User: The target is an AAA-ATPase from Desulfamplus magnetovallimortis: MRAIYASIPNILESKRDEAYFHTIFYLMVSASGVTARSEVLTCKGRIDMVVEFKDKVYIIEFKCGRSSDEAIKQIRSKKYADSYLQQGKTIHLMGINFDIESRNISDWKHELF

The starting minibinder is: NPYGPETKAELDEYVKDMLPDTAFIAAGLRVAFAVVRGDRRMYRLYLNKFLESLAELDELRRR

Reply: Every structure and binding outcome discussed here is a computational prediction, not a measurement.

User: Does I25->R/G28->D in the binder tend to improve or spoil predicted binding?

Reply: It spoils predicted binding badly. Binder I25 lies against target F25, V51, F53, Y58 and M94, while G28, also in helix 2, grazes target F25 and M28. The variant has no reliable bound structure, probably because charges suit this greasy surface poorly. The start remains the parent sequence.

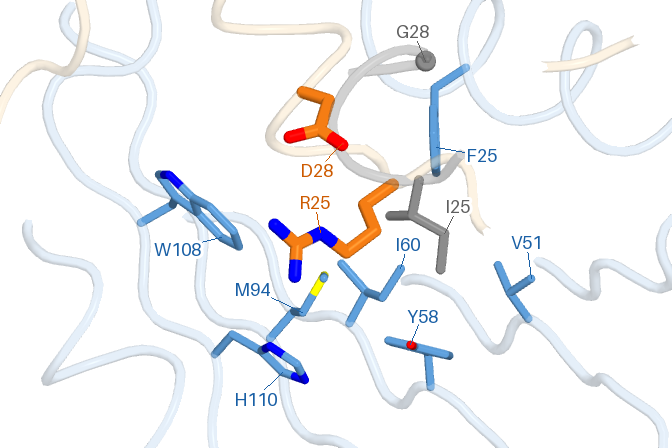
I25->R/G28->D is overlaid on the earlier pose near target F25, V51, Y58 and M94, with old side chains gray, new ones orange and target residues blue. The close-ups each come from a single predicted structure, whose polar contacts are dashed; the text goes by what most predictions agree on, which may be fewer bonds.

User: Can R30->K/F33->Y be regarded as beneficial in the model?

Reply: No, it is predicted to be highly detrimental, so it is dropped. In helix 2, R30 brushes target N104, I105 and W108, and F33 rests on target N104. The variant cannot be placed with confidence, and these contacts do not explain why such conservative mutations cost so much.

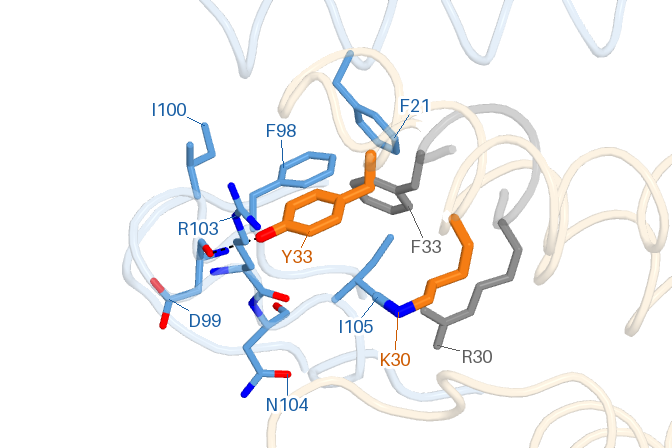
R30->K/F33->Y is shown with target F21, F98, N104 and I105.

User: Does predicted binding survive P2->Q/L57->K intact?

Reply: Yes, it is computed to stay about level. In the binder's opening loop, Q2 turns a glancing contact into a backbone hydrogen bond with target N104. In helix 3, K57 leans on target F53 as leucine does, but R61 loses its hydrogen bond to the backbone of target G33. The parent sequence stays.

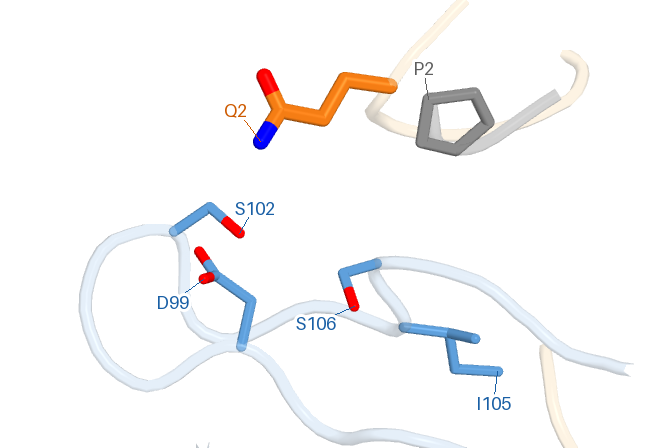
P2->Q is shown with target D99, S102, I105 and S106.

User: My colleague expects T22->N/F50->S to bind more poorly than the parent sequence. Is that so?

Reply: Yes, predicted binding is far poorer, and the design is set aside. T22 in helix 2 hydrogen-bonds to target Y58, and F50 in helix 3 covers target M28. No dependable complex emerges with the replacements, and disturbing either contact could be responsible.

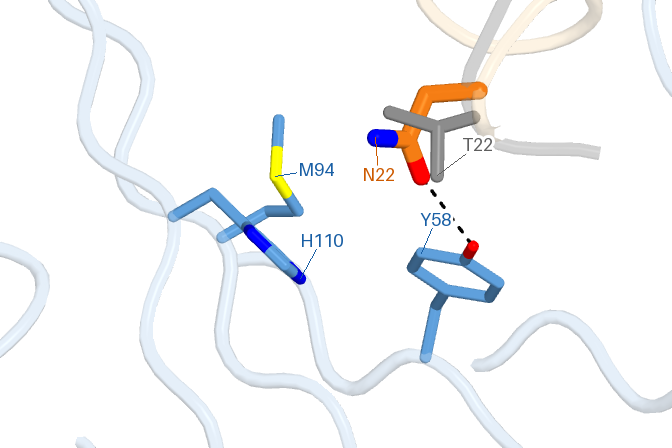
T22->N is shown with target Y58, M94 and H110.

User: Suppose someone swaps in Y14->L/F24->I. Is that a predicted upgrade?

Reply: No, a large predicted downgrade, so neither is kept. Y14 in helix 1 touches and hydrogen-bonds to target W108, while F24 in helix 2 meets target V29, S32 and V34. The variant's placement is uncertain. Leucine cannot supply tyrosine's hydrogen bond, which may matter, but the mutations are not separated.

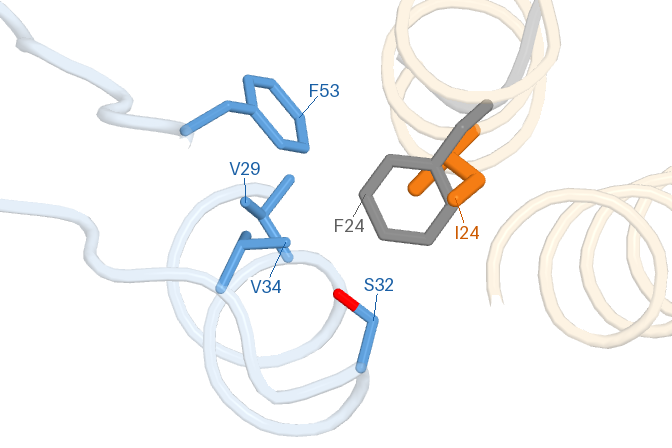
F24->I is shown with target V29, S32, V34 and F53.

User: What happens to modelled binding if we go with D21->E/L57->V?

Reply: It improves greatly in the model, and this becomes the parent sequence. E21 in helix 2 keeps the salt bridge to target K56 and the packing against F53 and Y58, though it loses the Y58 hydrogen bond and sits near the target's like-charged D55. Binder V57 still meets target F53.

Elsewhere, binder L19 and T22 gain packing against target K56 and Y58 respectively, while binder V36 and R37 lose contacts with target R103. The longer glutamate may let this end of the helix settle better, but either mutation could drive the gain.

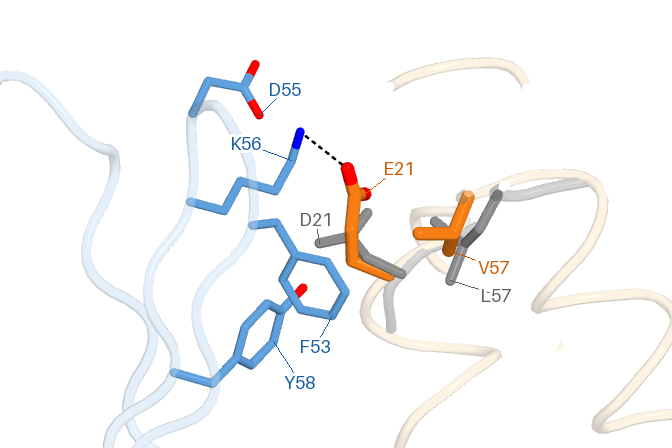
D21->E/L57->V is shown with target F53, D55, K56 and Y58.

User: Is A26->Y/R61->E expected to improve or spoil binding?

Reply: It is expected to improve it, and both mutations join the parent sequence. In helix 2, A26 hardly reaches target W108, whereas Y26 lies against it. In helix 3, E61 trades arginine's hydrogen bond to the target's G33 backbone for one to the K54 backbone, and rests against that lysine. Binder F33 also gains target F21 and F98. Aromatic packing and an acid near a lysine are both plausible contributors.

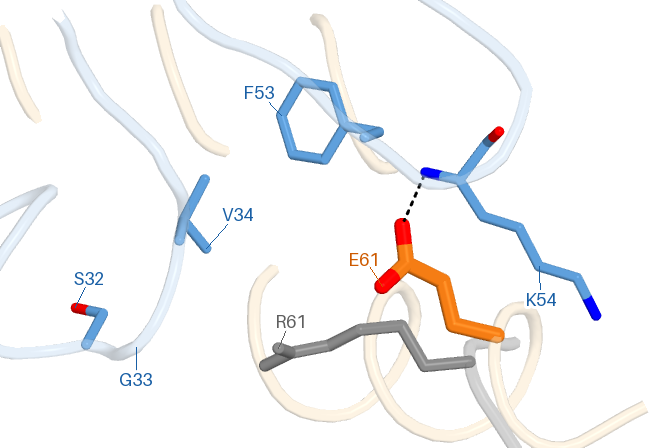
R61->E is shown with target G33, F53 and K54.

User: Do the predictions make E21->R/F24->A beneficial for engaging the target?

Reply: No, they make it severely detrimental, and it is discarded. Binder E21 pairs with target K56, and binder F24 spans target V29, S32, V34 and F53. With no trustworthy structure for the variant, I can only infer that arginine repels the lysine, that alanine leaves a gap, or both.

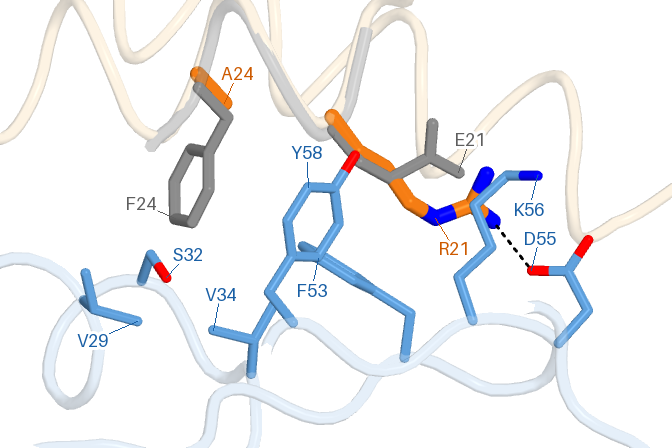
E21->R/F24->A is shown with target V29, F53, K56 and Y58.

User: Does modelled binding survive I25->Q/Y26->E?

Reply: No, it weakens sharply in the model, so the parent sequence stands. Binder I25 fills the hydrophobic patch around target F25, V51, I60 and M94, and binder Y26 covers target W108. No convincing complex is found, plausibly because these polar replacements are costly to strip of water.

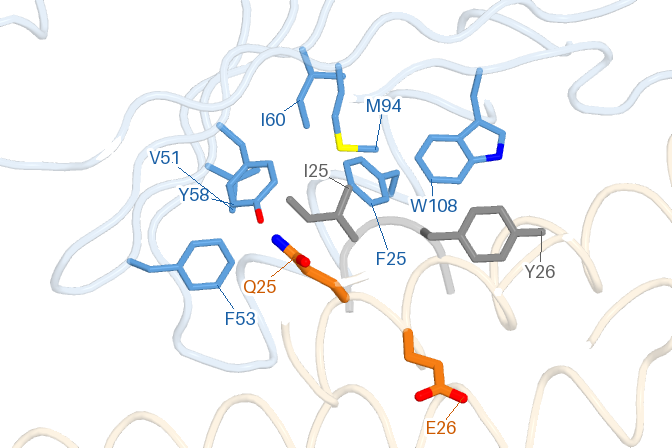
I25->Q/Y26->E is overlaid on the earlier pose near target F25, V51, M94 and W108.

User: Is it true, as my colleague thinks, that N1->S/F24->V is predicted to bind more poorly?

Reply: No, predicted binding is comparable, and the parent sequence is unchanged. Binder position 1 makes no lasting contact either way. Binder V24 keeps target F53 but gives up V29, S32 and V34, while binder F50 picks up S32. The ring at position 24 thus appears dispensable here.

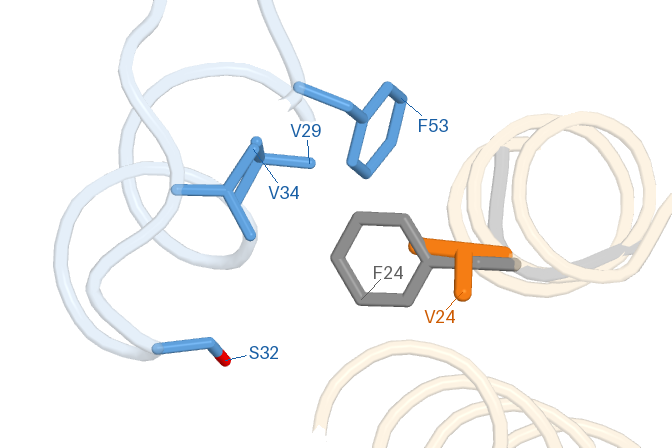
F24->V is shown with target V29, S32, V34 and F53.

User: Would swapping in N1->M/L29->I be an upgrade for computed binding?

Reply: No, the prediction is more of a wash, and neither is adopted. Binder M1 stays free of steady contacts. In helix 2, I29 reaches the same target F21, F25, F62 and I96 as leucine, suggesting that this pocket accepts either branching pattern.

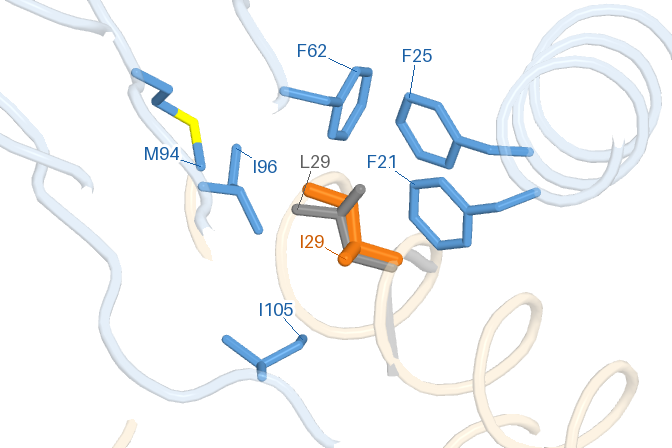
L29->I is shown with target F21, F25, F62 and I96.

User: What happens in the model with N1->H/I25->L?

Reply: Nothing really; predicted binding is roughly unchanged, so the parent sequence holds. Binder position 1 again has no settled partner. Binder L25 loses target I60 but retains F25, V51, F53, Y58 and M94, so a similar hydrophobic side chain seems sufficient.

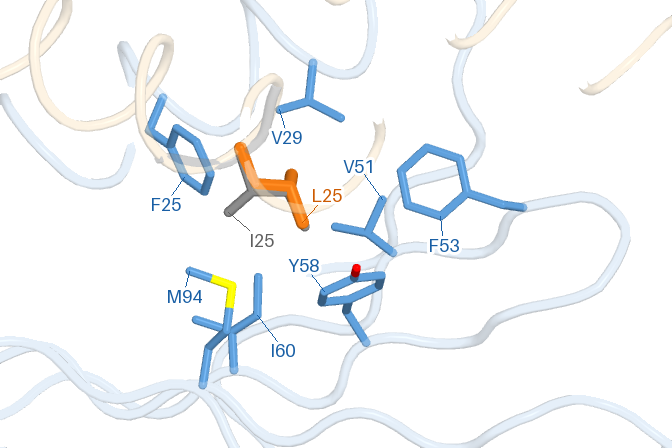
I25->L is shown with target F25, V51, I60 and M94.

User: Does A32->M/R37->F tend to help or spoil predicted binding?

Reply: It seems to do neither in the model, and is not retained. In helix 2, M32 adds target F98 to alanine's contacts with F21, I24 and F25. Binder F37 keeps target R103 and exchanges N104 for R16 and F21. Binder I25, L29 and V35 each lose some packing, which may offset those gains.

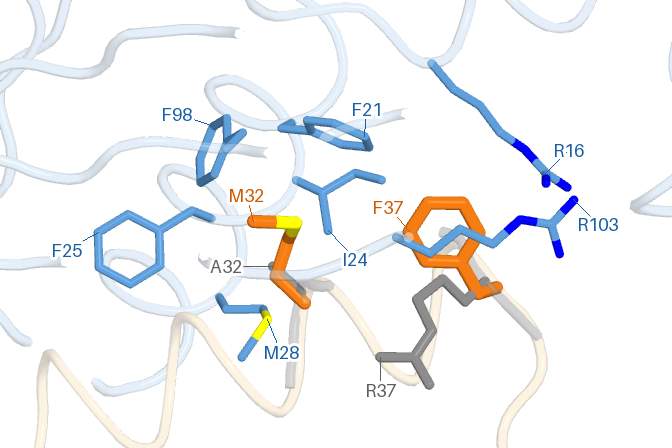
A32->M/R37->F is shown with target R16, F21, F98 and R103.

User: Can P2->M/M18->F be counted as a predicted benefit?

Reply: No, it is computed to be inconsequential, and is left out. Both positions lie in binder loops. M2 lacks proline's faint contact with target N104, I105 and S106, while F18 sits against target W108 as methionine does, so the ring finds no new partner.

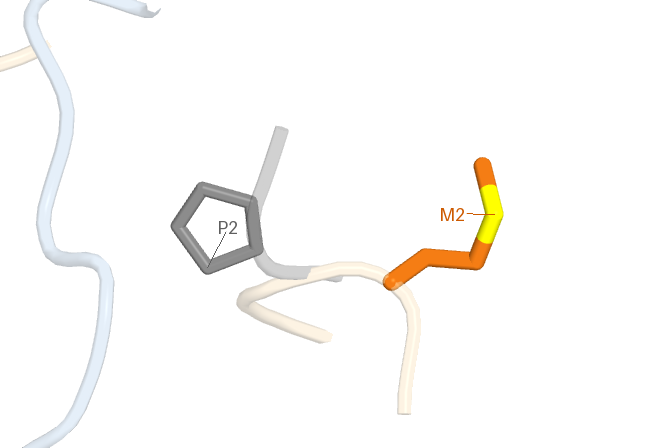
P2->M is shown with the old binder laid onto the new pose and no target residue near enough to draw.

User: Is binding expected to survive P2->T/F50->Y intact?

Reply: Yes, predicted binding is intact but no better, so the parent sequence stays. Binder T2 only skims target S106. Binder Y50 keeps the packing against target M28 and adds hydrogen bonds to its backbone and to S32, while binder F24 loses S32. The new bonds may merely replace bonds to water.

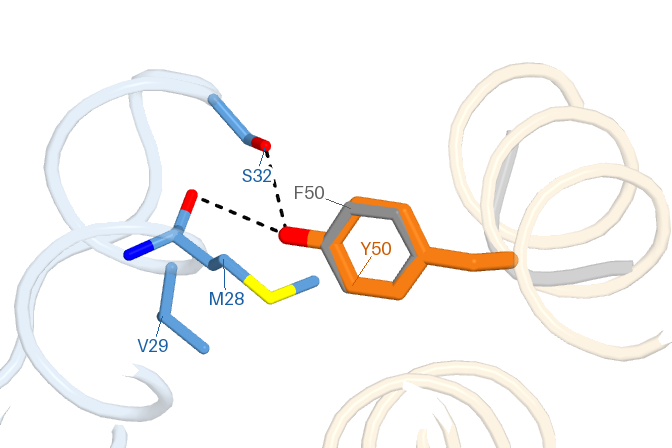
F50->Y is shown with target M28, V29 and S32.

User: My colleague expects weaker binding from G28->Y/R37->E. Do you agree?

Reply: Yes, it is predicted to be much weaker, and is rejected. Where glycine scarcely meets the target, binder Y28 presses on target M28 and V29 and hydrogen-bonds to the M28 backbone. Binder E37 loses target N104 but forms a salt bridge with R103. Meanwhile, binder T22, F24 and A32 lose target H110, V29 and I24 respectively. The bulky tyrosine may wedge helix 2 out of position despite its new contacts.

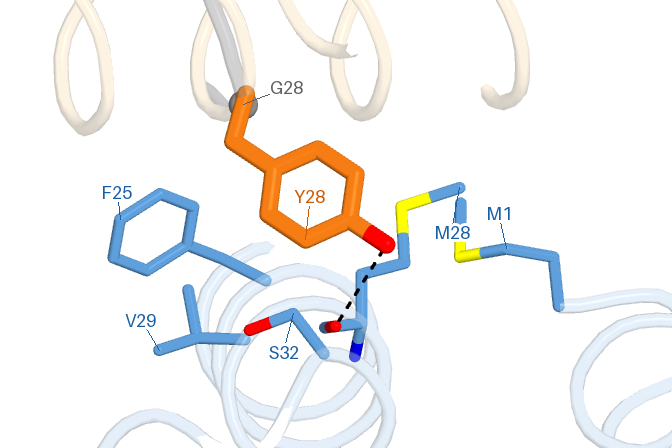
G28->Y is shown with target F25, M28, V29 and S32.

User: Suppose someone swaps in V31->A/F33->A. Is that an upgrade in the model?

Reply: Yes, a predicted upgrade, and it becomes the parent sequence. In helix 2, A31 still touches target M28, and A33 keeps target F21 and N104 while releasing F98 and I105. Binder R30 and R37 gain hydrogen bonds to the backbones of target I105 and R103 respectively, and binder V36 gains packing against R103. Smaller side chains may let the helix sit closer, though neither mutation is tested alone.

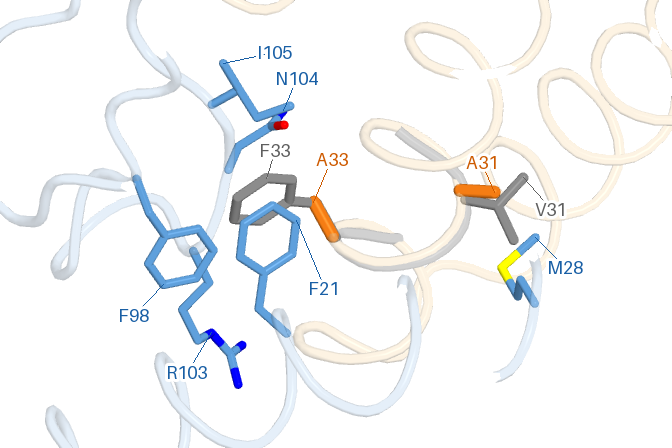
V31->A/F33->A is shown with target F21, M28, F98 and N104.

User: What happens to predicted binding with Y3->H/I25->L?

Reply: It is roughly unchanged in the model, so neither is carried forward. In the binder's opening loop, H3 replaces tyrosine's packing against target S102 and N104 with a backbone hydrogen bond to N104. Binder L25 again keeps isoleucine's contacts except target I60.

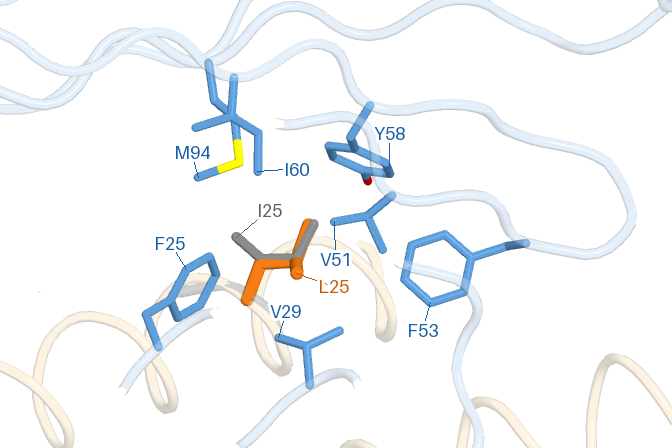
I25->L is shown with target F25, F53, Y58 and I60.

User: Which design ranks best overall, and what does this target want from a binder?

Reply: The best carries D21->E/A26->Y/V31->A/F33->A/L57->V/R61->E and has a confidently modelled interface, with predicted binding far better than the start's. Its sequence is: NPYGPETKAELDEYVKDMLPETAFIYAGLRAAAAVVRGDRRMYRLYLNKFLESLAEVDELERR

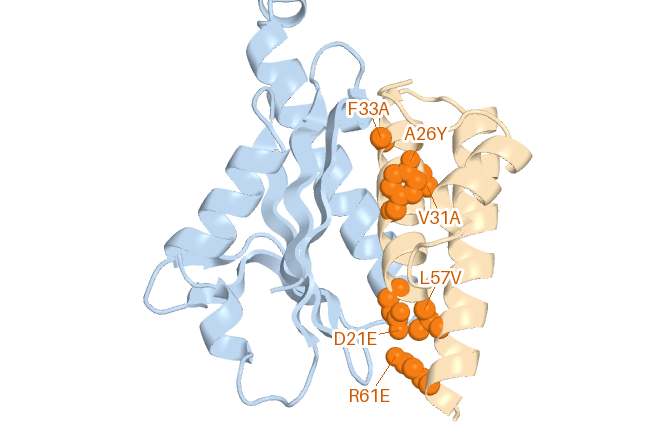
The whole final complex shows the target in pale blue and the binder in pale orange, with side chains that differ from the start as orange spheres.

The predictions favor a hydrophobic face on helix 2, with isoleucine or leucine at binder positions 25 and 29 covering the patch around target F21, F25, V51 and I96. They favor small side chains beside it: glycine at 28 and alanines at 31 and 33, with binder R30 and R37 reaching the target backbone.

Around this core, they favor binder E21 by target K56, T22 by target Y58, Y14 and Y26 against target W108, V57 on target F53, and E61 by target K54. Binder position 24 accepts phenylalanine or valine, position 50 accepts phenylalanine or tyrosine, and the first three positions tolerate the changes tried.

The predictions argue against polar or charged residues at binder position 25, charge or bulk at 28, and arginine at 21, as well as R30->K/F33->Y, T22->N/F50->S and Y14->L/F24->I. Because the mutations come in pairs, blame or credit for any single one remains an inference.